Biochemist: How does an antibody grip a surface where hydrophobic side chains lie among charges? This site on pyridoxamine 5'-phosphate oxidase mixes leucines, valines and prolines with aspartates and arginines, and burying a charge without a partner is costly.

The target sequence is: MSVVVDLADLPDRLAEYDRGYLLTSRDGLVKAVSVRAVPADGVLRVPTPGRGSVANVGAHPPVTLLFPPLANPGMTLLVDGTAVADGDDVVITPTGAVLHKPVS

The starting antibody Fv is: VH: QVQLVQSGAEVKKPGSSVKVSCKASGYTFNKHAIHWVRQAPGQGLEWMGIISIRVDIAYYNQRFKGRVTITADESTSTAYMELSSLRSEDTAVYYCARGTWILGAIVYWGQGTLVTVSS VL: DIVMTQTPLSLSVTPGQPASISCRSSQSLLLSKDNNRLHWYLQKPGQSPQLLIYKASNRASGVPDRFSGSGSGTDFTLKISRVEAEDVGVYYCMQSLQTELTFGQGTKLEIK

Structure prediction before any mutation:
């Protein structure tokens, strides 16, 4: 079950979560790394997700951020976006977001 | 109504530090980042850094990293910028500024704080 | 750093005549479709900067429709269809693609 999140509400939704995972891909392989996402001025900034993730973003800009719920029961926040590298950081423009009920 | 009200003008000697305050009102303080931008007399705008108050992470212009510290106090809804090891070249008007999520741009500016560095 | 280059740096315009300011970036500012991370600001004498145009072509609230922005990627233009006395000041383009924001050098507009 998924509930669409209005991107205008995304900073408020993110405030309900702690760290999450940045999912990047290259050559059909997915890399997931633990990150914090910083909403500012219409983008999500991800400090230092690691060289592998930055390289993946350079090769393949579509990414997903996944934020598990802080407690059970709860909803996982999934944010899709387009990313660019900014030095050792990644900057993401959100393109869609949903709340997903984890399987029990 | 969003307002950013800055501390008053300061005169400093070379080698000292200055700490400029920026009190925010009219919105939930930790929902939005605060930028700092300076402008030397007769010169253009120069971005100094940003603080995300919710996660307490600051980013700095590489030119200032090491001399600039940007902080915030949620209990007073106030952001601060401290510039150390002042030089005459640091004479400028210092602005705090806030963007909006929807527009993706800086929209609200403080009135500016003149910092004069002279011996 | 993304370098932002404005031309001209100074512009003297007869009231009622059009004005045009160019901004070029050292790399593309197009983050996604119709999302160019390029903004225009006006700083009137003695005032803080004010937002005119965000994301290349969108007028901020309260900005007169004589102001328009265009362009994509690396080349952007601000146009004023009929310059008025209240339009004097310095115009800046600014990119927000990277965490480190950068401004153009500014274009001073004067009435002649």
């Amino acid at each position: 079950m998924s509930v669409v999140v209005d991107l205008a509400d995304l900073p408020d939704r993110l405030a309900e979560y702690d760290r999450g995972y940045l999912l990047t891909s290259r050559d059909g392989l997915v890399k997931a790394v633990s990150v914090r996402a910083v909403p500012a001025d219409g983008v999500l900034r991800v400090p230092t997700p690691g060289r592998g993730s930055v390289a993946n973003v350079g090769a393949h800009p579509p990414v997903t951020l996944l934020f598990p719920p802080l407690a059970n029961p709860g909803m996982t926040l999934l944010v899709d976006g387009t990313a660019v590298a900014d030095g050792d950081d990644v900057v993401i423009t959100p393109t869609g977001a949903v709340l997903h009920k984890p399987v029990s | 109504q969003v307002q950013l009200v800055q501390s008053g003008a300061e005169v400093k000697k070379p080698g000292s530090s200055v700490k400029v305050s920026c009190k925010a009102s009219g919105y939930t303080f930790n929902k939005h980042a605060i930028h700092w931008v300076r402008q030397a007399p007769g010169q253009g705008l120069e971005w100094m850094g940003i603080i995300s108050i919710r996660v307490d992470i600051a980013y700095y212009n590489q030119r200032f990293k090491g001399r600039v510290t940007i902080t915030a106090d949620e209990s007073t809804s106030t952001a601060y910028m401290e510039l150390s090891s002042l030089r005459s070249e640091d004479t400028a008007v210092y602005y705090c500024a806030r963007g909006t999520w929807i527009l993706g741009a800086i929209v609200y500016w403080g009135q500016g704080t003149l910092v004069t560095v002279s011996s | 750093d993304i370098v932002m280059t404005q031309t001209p740096l100074s512009l003297s315009v007869t009231p009622g005549q059009p004005a045009s300011i160019s901004c070029r970036s050292s790399q593309s500012l197009l983050l996604s479709k119709d999302n160019n991370r390029l903004h225009w600001y006006l700083q009137k004498p003695g005032q803080s900067p004010q937002l005119l145009i965000y994301k290349a072509s969108n007028r901020a609230s309260g900005v007169p429709d004589r102001f328009s922005g265009s362009g994509s990627g690396t080349d952007f233009t601000l146009k004023i269809s009929r310059v008025e006395a209240e339009d004097v000041g310095v115009y800046y383009c600014m990119q927000s693609l990277q965490t480190e924001l950068t401004f153009g050098q500014g274009t001073k507009l004067e009435i002649k």

Structural biologist: We can compare a series of mutants, each against the best design so far. All structures and changes in binding here are predictions, not measurements. H: and L: mark the antibody's heavy and light chains, target residues have no prefix, and numbering is sequential along each chain.

Biochemist: Is H:Y59T bad news for binding?

Structural biologist: Yes, predicted binding suffers. H:Tyr59, in CDR-H2, rests against the target's Pro47. Threonine probably lacks the reach of the ring, but the mutant cannot be placed reliably on the target, so its contacts are unknown.

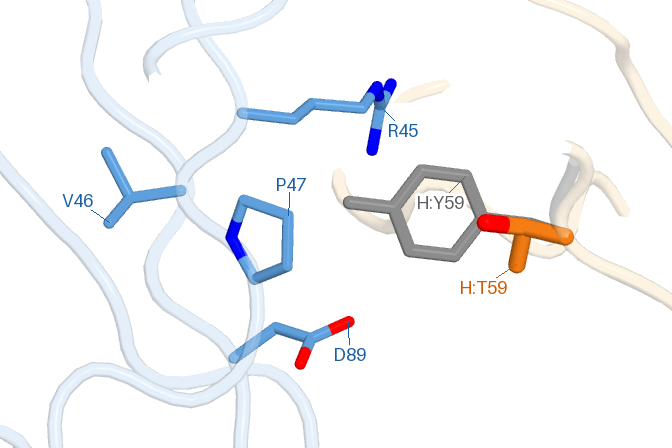
H:Y59T laid onto the earlier design's pose, with the old side chain gray, the new one orange, and target Arg45, Val46, Pro47 and Asp89 blue. Dashes in these pictures mark polar contacts in a single prediction; the text counts only contacts that most of the models share.

Biochemist: Is the H:W101M mutant worse at binding than the starting design?

Structural biologist: Yes, it is predicted to be far worse. H:Trp101, in CDR-H3, hydrogen-bonds to the Leu7 backbone and nestles among Ala8, Leu10, Pro11, Pro39, Gly42, Val43, Leu44 and Pro94. The mutant has no dependable pose, but methionine offers neither the broad ring nor its NH donor, which may explain the loss.

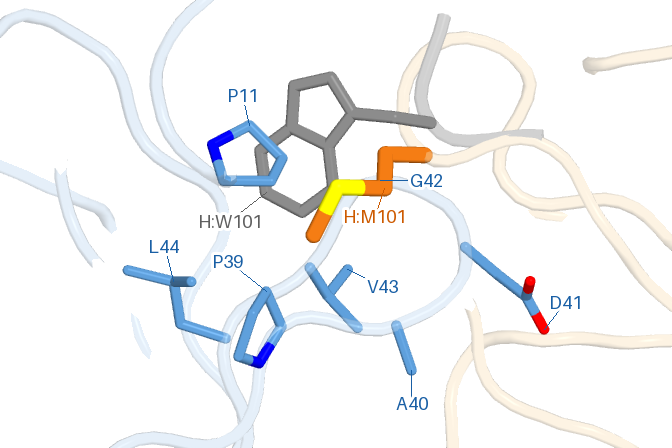
H:W101M laid onto the earlier design's pose, near target Pro11, Pro39, Gly42 and Leu44.

Biochemist: What's the likely effect of H:S52Y?

Structural biologist: A large predicted gain in binding. H:Ser52, in CDR-H2, touches only Val38. Tyrosine keeps that contact, extends over Ala40 and Arg45, and hydrogen-bonds to Arg45. Elsewhere, H:Tyr59 gains packing and a hydrogen bond with Asp89, while L:Leu31 loses contact with Thr93. A ring with a polar tip seems well suited to these partly hydrophobic, partly charged strands. This becomes the best design so far.

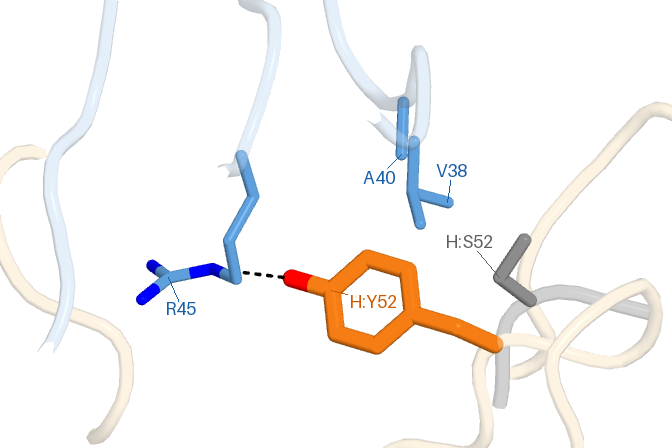
H:S52Y with target Val38, Ala40 and Arg45.

Biochemist: What's the binding verdict on H:K31R?

Structural biologist: Favorable, with stronger predicted binding. H:Lys31, in CDR-H1, forms a salt bridge with Asp12 in the site's helical part. Arginine preserves the bridge and also lies against Asp12 and Ala15, so its longer side chain and flat guanidinium probably add useful surface. It is carried forward alongside H:Tyr52.

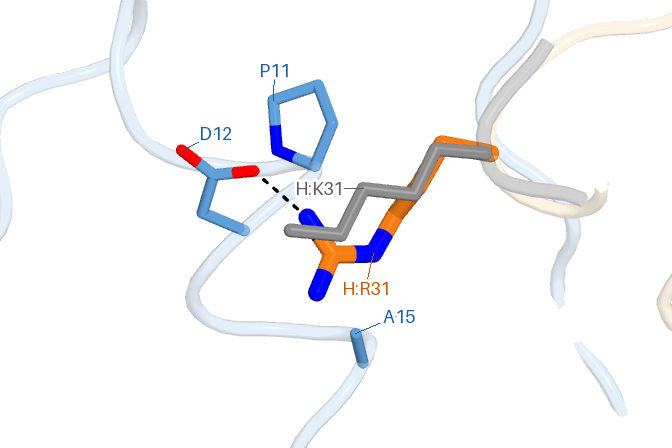
H:K31R with target Pro11, Asp12 and Ala15.

Biochemist: On this background, is H:W101M bad news?

Structural biologist: Yes, computed binding drops. Methionine reaches Pro11, Pro39 and Gly42 but gives up the rest of tryptophan's pocket and the Leu7 hydrogen bond. H:Arg31 and H:His32 now touch Pro11, while H:Arg54 comes near the like charge of Arg36. I infer that the pocket is underfilled and the new contacts cannot compensate. Tryptophan stays.

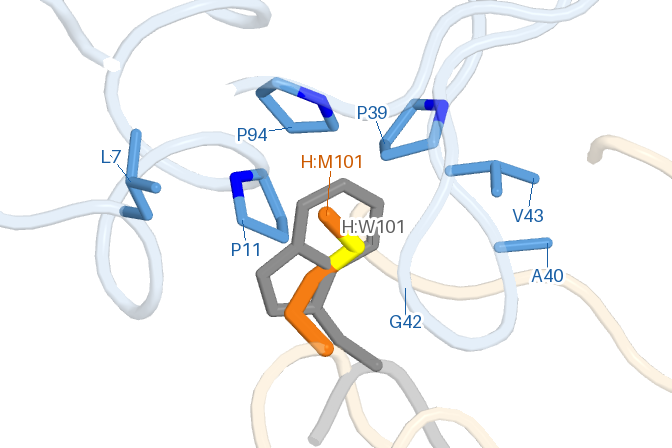
H:W101M with target Leu7, Pro11, Pro39, Gly42 and Pro94.

Biochemist: Does L:R37N bind less well than the best design so far?

Structural biologist: Yes, it is predicted to be worse. L:Arg37, in CDR-L1, donates a hydrogen bond to the backbone of Asp41, in a target loop. Asparagine makes no lasting contact, probably because it is too short. L:Leu31 regains Thr93 and H:Val55 loses Arg36, and the substitution is left behind.

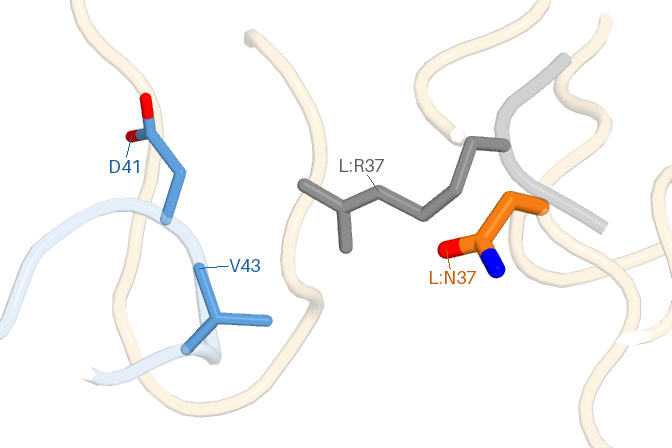
L:R37N with target Asp41 and Val43.

Biochemist: What should we expect from H:W101L?

Structural biologist: A large loss in predicted binding. Tryptophan's pocket contacts and backbone bond give way to a complex too uncertain to interpret. Taken with methionine, leucine suggests that hydrophobicity alone is insufficient here, though neither separates the value of the ring from that of its hydrogen bond.

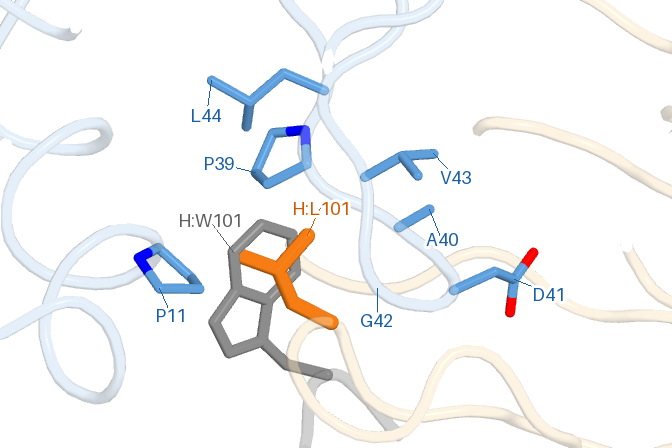
H:W101L with target Pro11, Pro39, Gly42 and Leu44.

Biochemist: What's the verdict on H:G104H?

Structural biologist: Unfavorable, with much weaker modelled binding. H:Gly104, in CDR-H3, just grazes Asp41 and Gly42, whereas histidine presses against Gly42. That added contact doesn't explain the loss. Perhaps the ring crowds the target loop, or CDR-H3 needs glycine's backbone freedom.

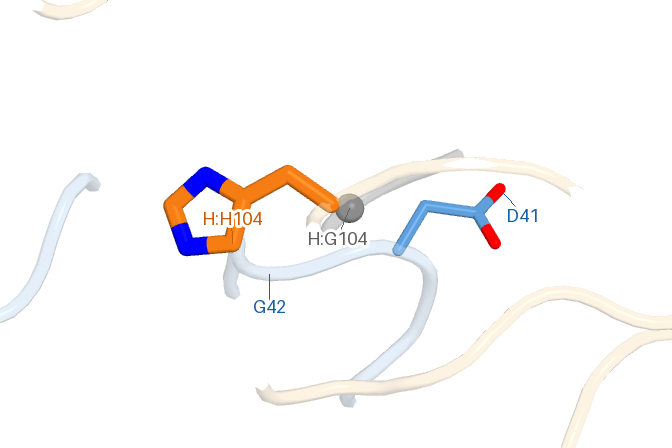
H:G104H with target Asp41 and Gly42.

Biochemist: Does H:R31E spell trouble for binding?

Structural biologist: Yes, binding is predicted to suffer. Arginine's salt bridge to Asp12 and its packing against Asp12 and Ala15 disappear, and glutamate puts a negative charge beside that aspartate. Trading attraction for repulsion is the likely cause, so H:Arg31 remains.

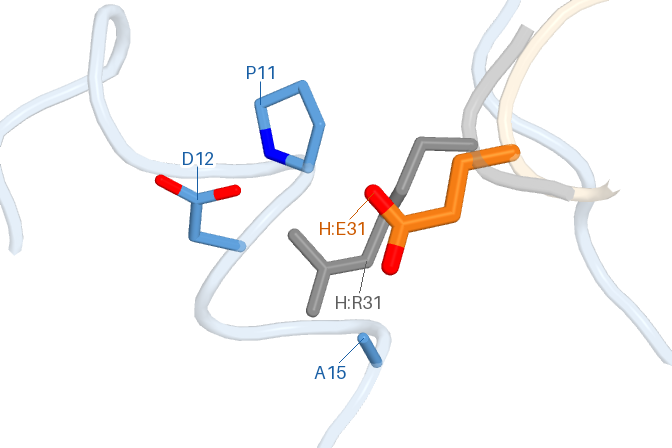
H:R31E with target Pro11, Asp12 and Ala15.

Biochemist: Is L:L101Y worse than the best design so far?

Structural biologist: No, it is predicted to bind far better. L:Leu101, in CDR-L3, has no consistent contact with the target, while tyrosine hydrogen-bonds to Arg45. The ring presumably holds its hydroxyl within reach of a residue that H:Tyr52 already engages from the other chain. L:Tyr101 joins the best design so far.

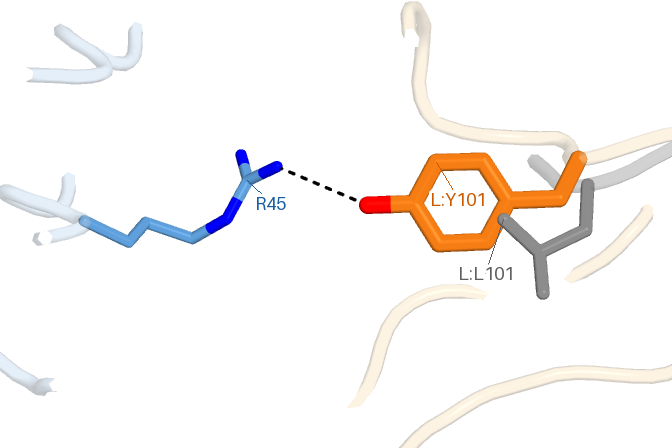
L:L101Y with target Arg45.

Biochemist: What's the likely effect of H:I57F?

Structural biologist: A steep fall in computed binding. H:Ile57, in CDR-H2, sits against Pro47, which phenylalanine only brushes despite its size. The hydrogen bond from L:Tyr101 to Arg45 is also lost. The rigid ring may fit poorly and disturb the arrangement around Arg45, and isoleucine is retained.

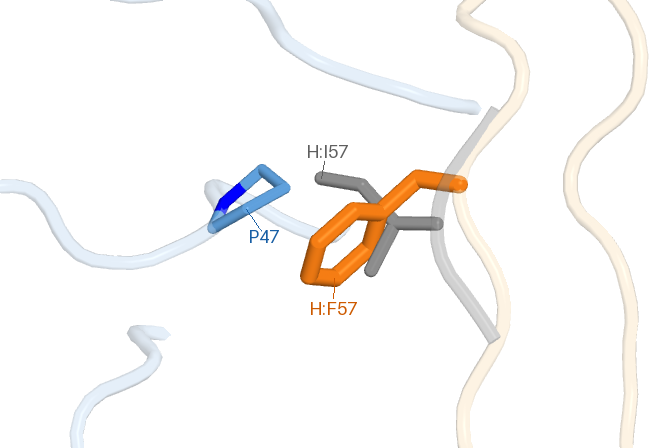
H:I57F with target Pro47.

Biochemist: And the binding verdict on H:G104N?

Structural biologist: Unfavorable, as predicted binding is far weaker. Where glycine skims Asp41 and Gly42, asparagine packs against both and hydrogen-bonds to the Gly42 backbone, while L:Ser32 loses contact with Thr93. Making room for the side chain may cost more than its new contacts return.

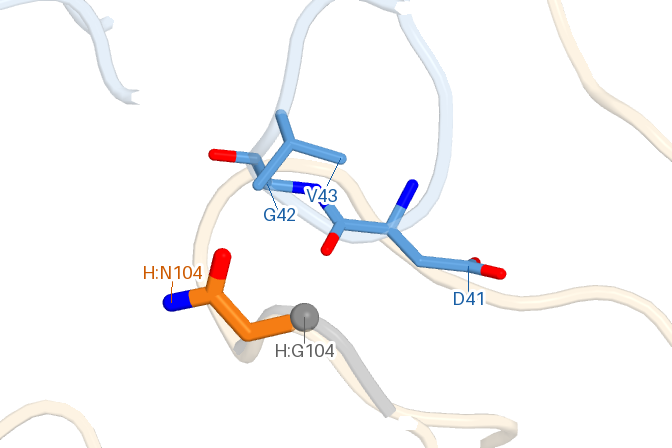
H:G104N with target Asp41, Gly42 and Val43.

Biochemist: Is going back to lysine with H:R31K bad news?

Structural biologist: Yes, modelled binding weakens. Lysine keeps the Asp12 salt bridge but lacks arginine's contact with Ala15. This agrees with the earlier swap in the opposite direction and suggests that packing matters here as well as charge.

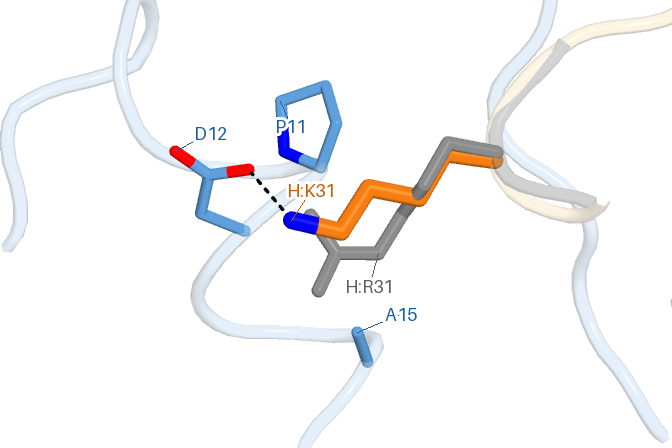
H:R31K with target Pro11, Asp12 and Ala15.

Biochemist: Is the L:R37K mutant a poorer binder than the best design so far?

Structural biologist: Yes, it is computed to be poorer. Lysine keeps the positive charge but only glances off Asp41 and Val43, without arginine's bond to the Asp41 backbone. L:Ser32 also slips off Thr93. Since asparagine loses that bond too, arginine's reach and donor geometry seem to be what counts.

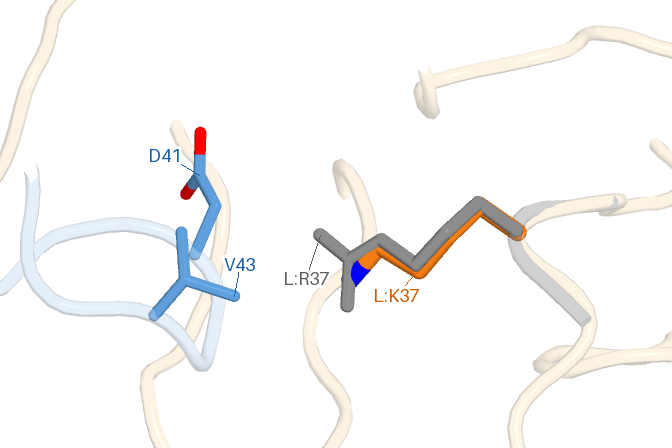
L:R37K with target Asp41 and Val43.

Biochemist: What is H:R54I likely to do?

Structural biologist: No real change in binding is predicted. H:Arg54, in CDR-H2, touches Ala15 and hydrogen-bonds to the Tyr17 backbone. Isoleucine leans on Val38 instead, and L:Gln98 gains contact with Asp86. The exchanges appear to balance, and the best design so far keeps arginine.

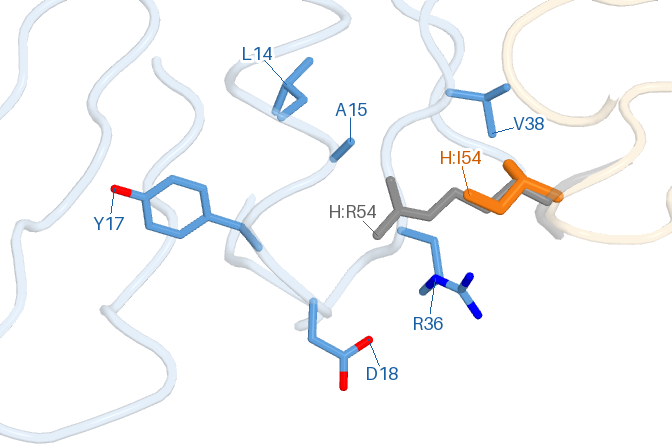
H:R54I with target Ala15, Tyr17, Arg36 and Val38.

Biochemist: What's the verdict on H:G104A?

Structural biologist: Unfavorable, with weaker predicted binding. Like glycine, alanine hardly meets Asp41 and Gly42, yet L:Ser32 loses Thr93 and L:Tyr101 loses its bond to Arg45. Even a methyl group may shift the fit elsewhere. The larger penalties for histidine and asparagine are consistent with tight space, although a backbone effect remains possible.

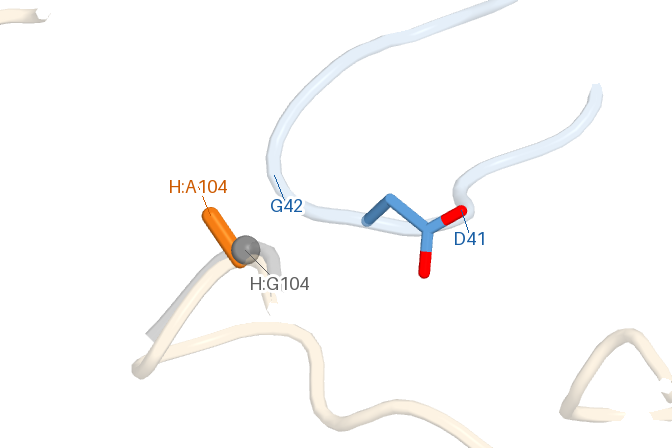
H:G104A with target Asp41 and Gly42.

Biochemist: Which design ranks highest overall?

Structural biologist: The one carrying H:K31R/H:S52Y/L:L101Y. It is predicted to bind far better than the start, and its interface is modelled with confidence.

Its sequence is: VH: QVQLVQSGAEVKKPGSSVKVSCKASGYTFNRHAIHWVRQAPGQGLEWMGIIYIRVDIAYYNQRFKGRVTITADESTSTAYMELSSLRSEDTAVYYCARGTWILGAIVYWGQGTLVTVSS VL: DIVMTQTPLSLSVTPGQPASISCRSSQSLLLSKDNNRLHWYLQKPGQSPQLLIYKASNRASGVPDRFSGSGSGTDFTLKISRVEAEDVGVYYCMQSLQTEYTFGQGTKLEIK

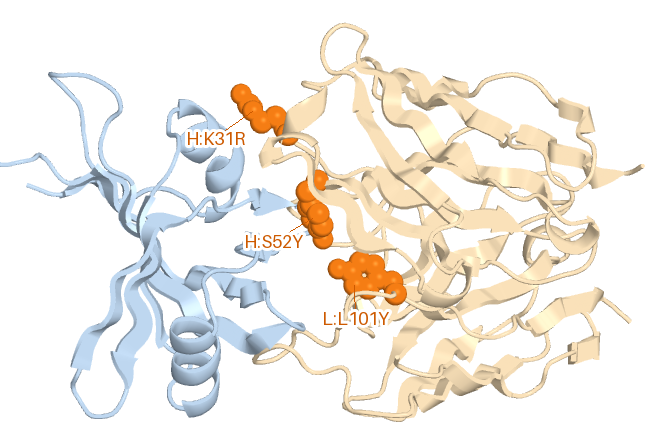
The whole final complex, with the target pale blue, the antibody pale orange, and the H:K31R/H:S52Y/L:L101Y side chains as orange spheres.

Biochemist: So what does this target want from a binder?

Structural biologist: The predictions favor tryptophan at H:101, filling the hydrophobic pocket and bonding to the Leu7 backbone, and tyrosines at H:52 and L:101, both bonding to Arg45. They favor arginine over lysine at H:31, against Asp12 and Ala15, and at L:37, against the Asp41 backbone. H:Ile57 on Pro47 and H:Tyr59 beside Arg45 and Asp89 each outperform the alternative tried. H:His35 bonds to Asp41, and L:Thr99 to Arg45 and Asp86, but no mutant tests their worth. Position H:54 accepts either arginine or isoleucine.

The predictions argue against smaller aliphatic side chains at H:101, a negative charge facing Asp12, shorter side chains at L:37, phenylalanine at H:57 and threonine at H:59. At H:104 they favor leaving glycine, even over side chains that make more contact with the target.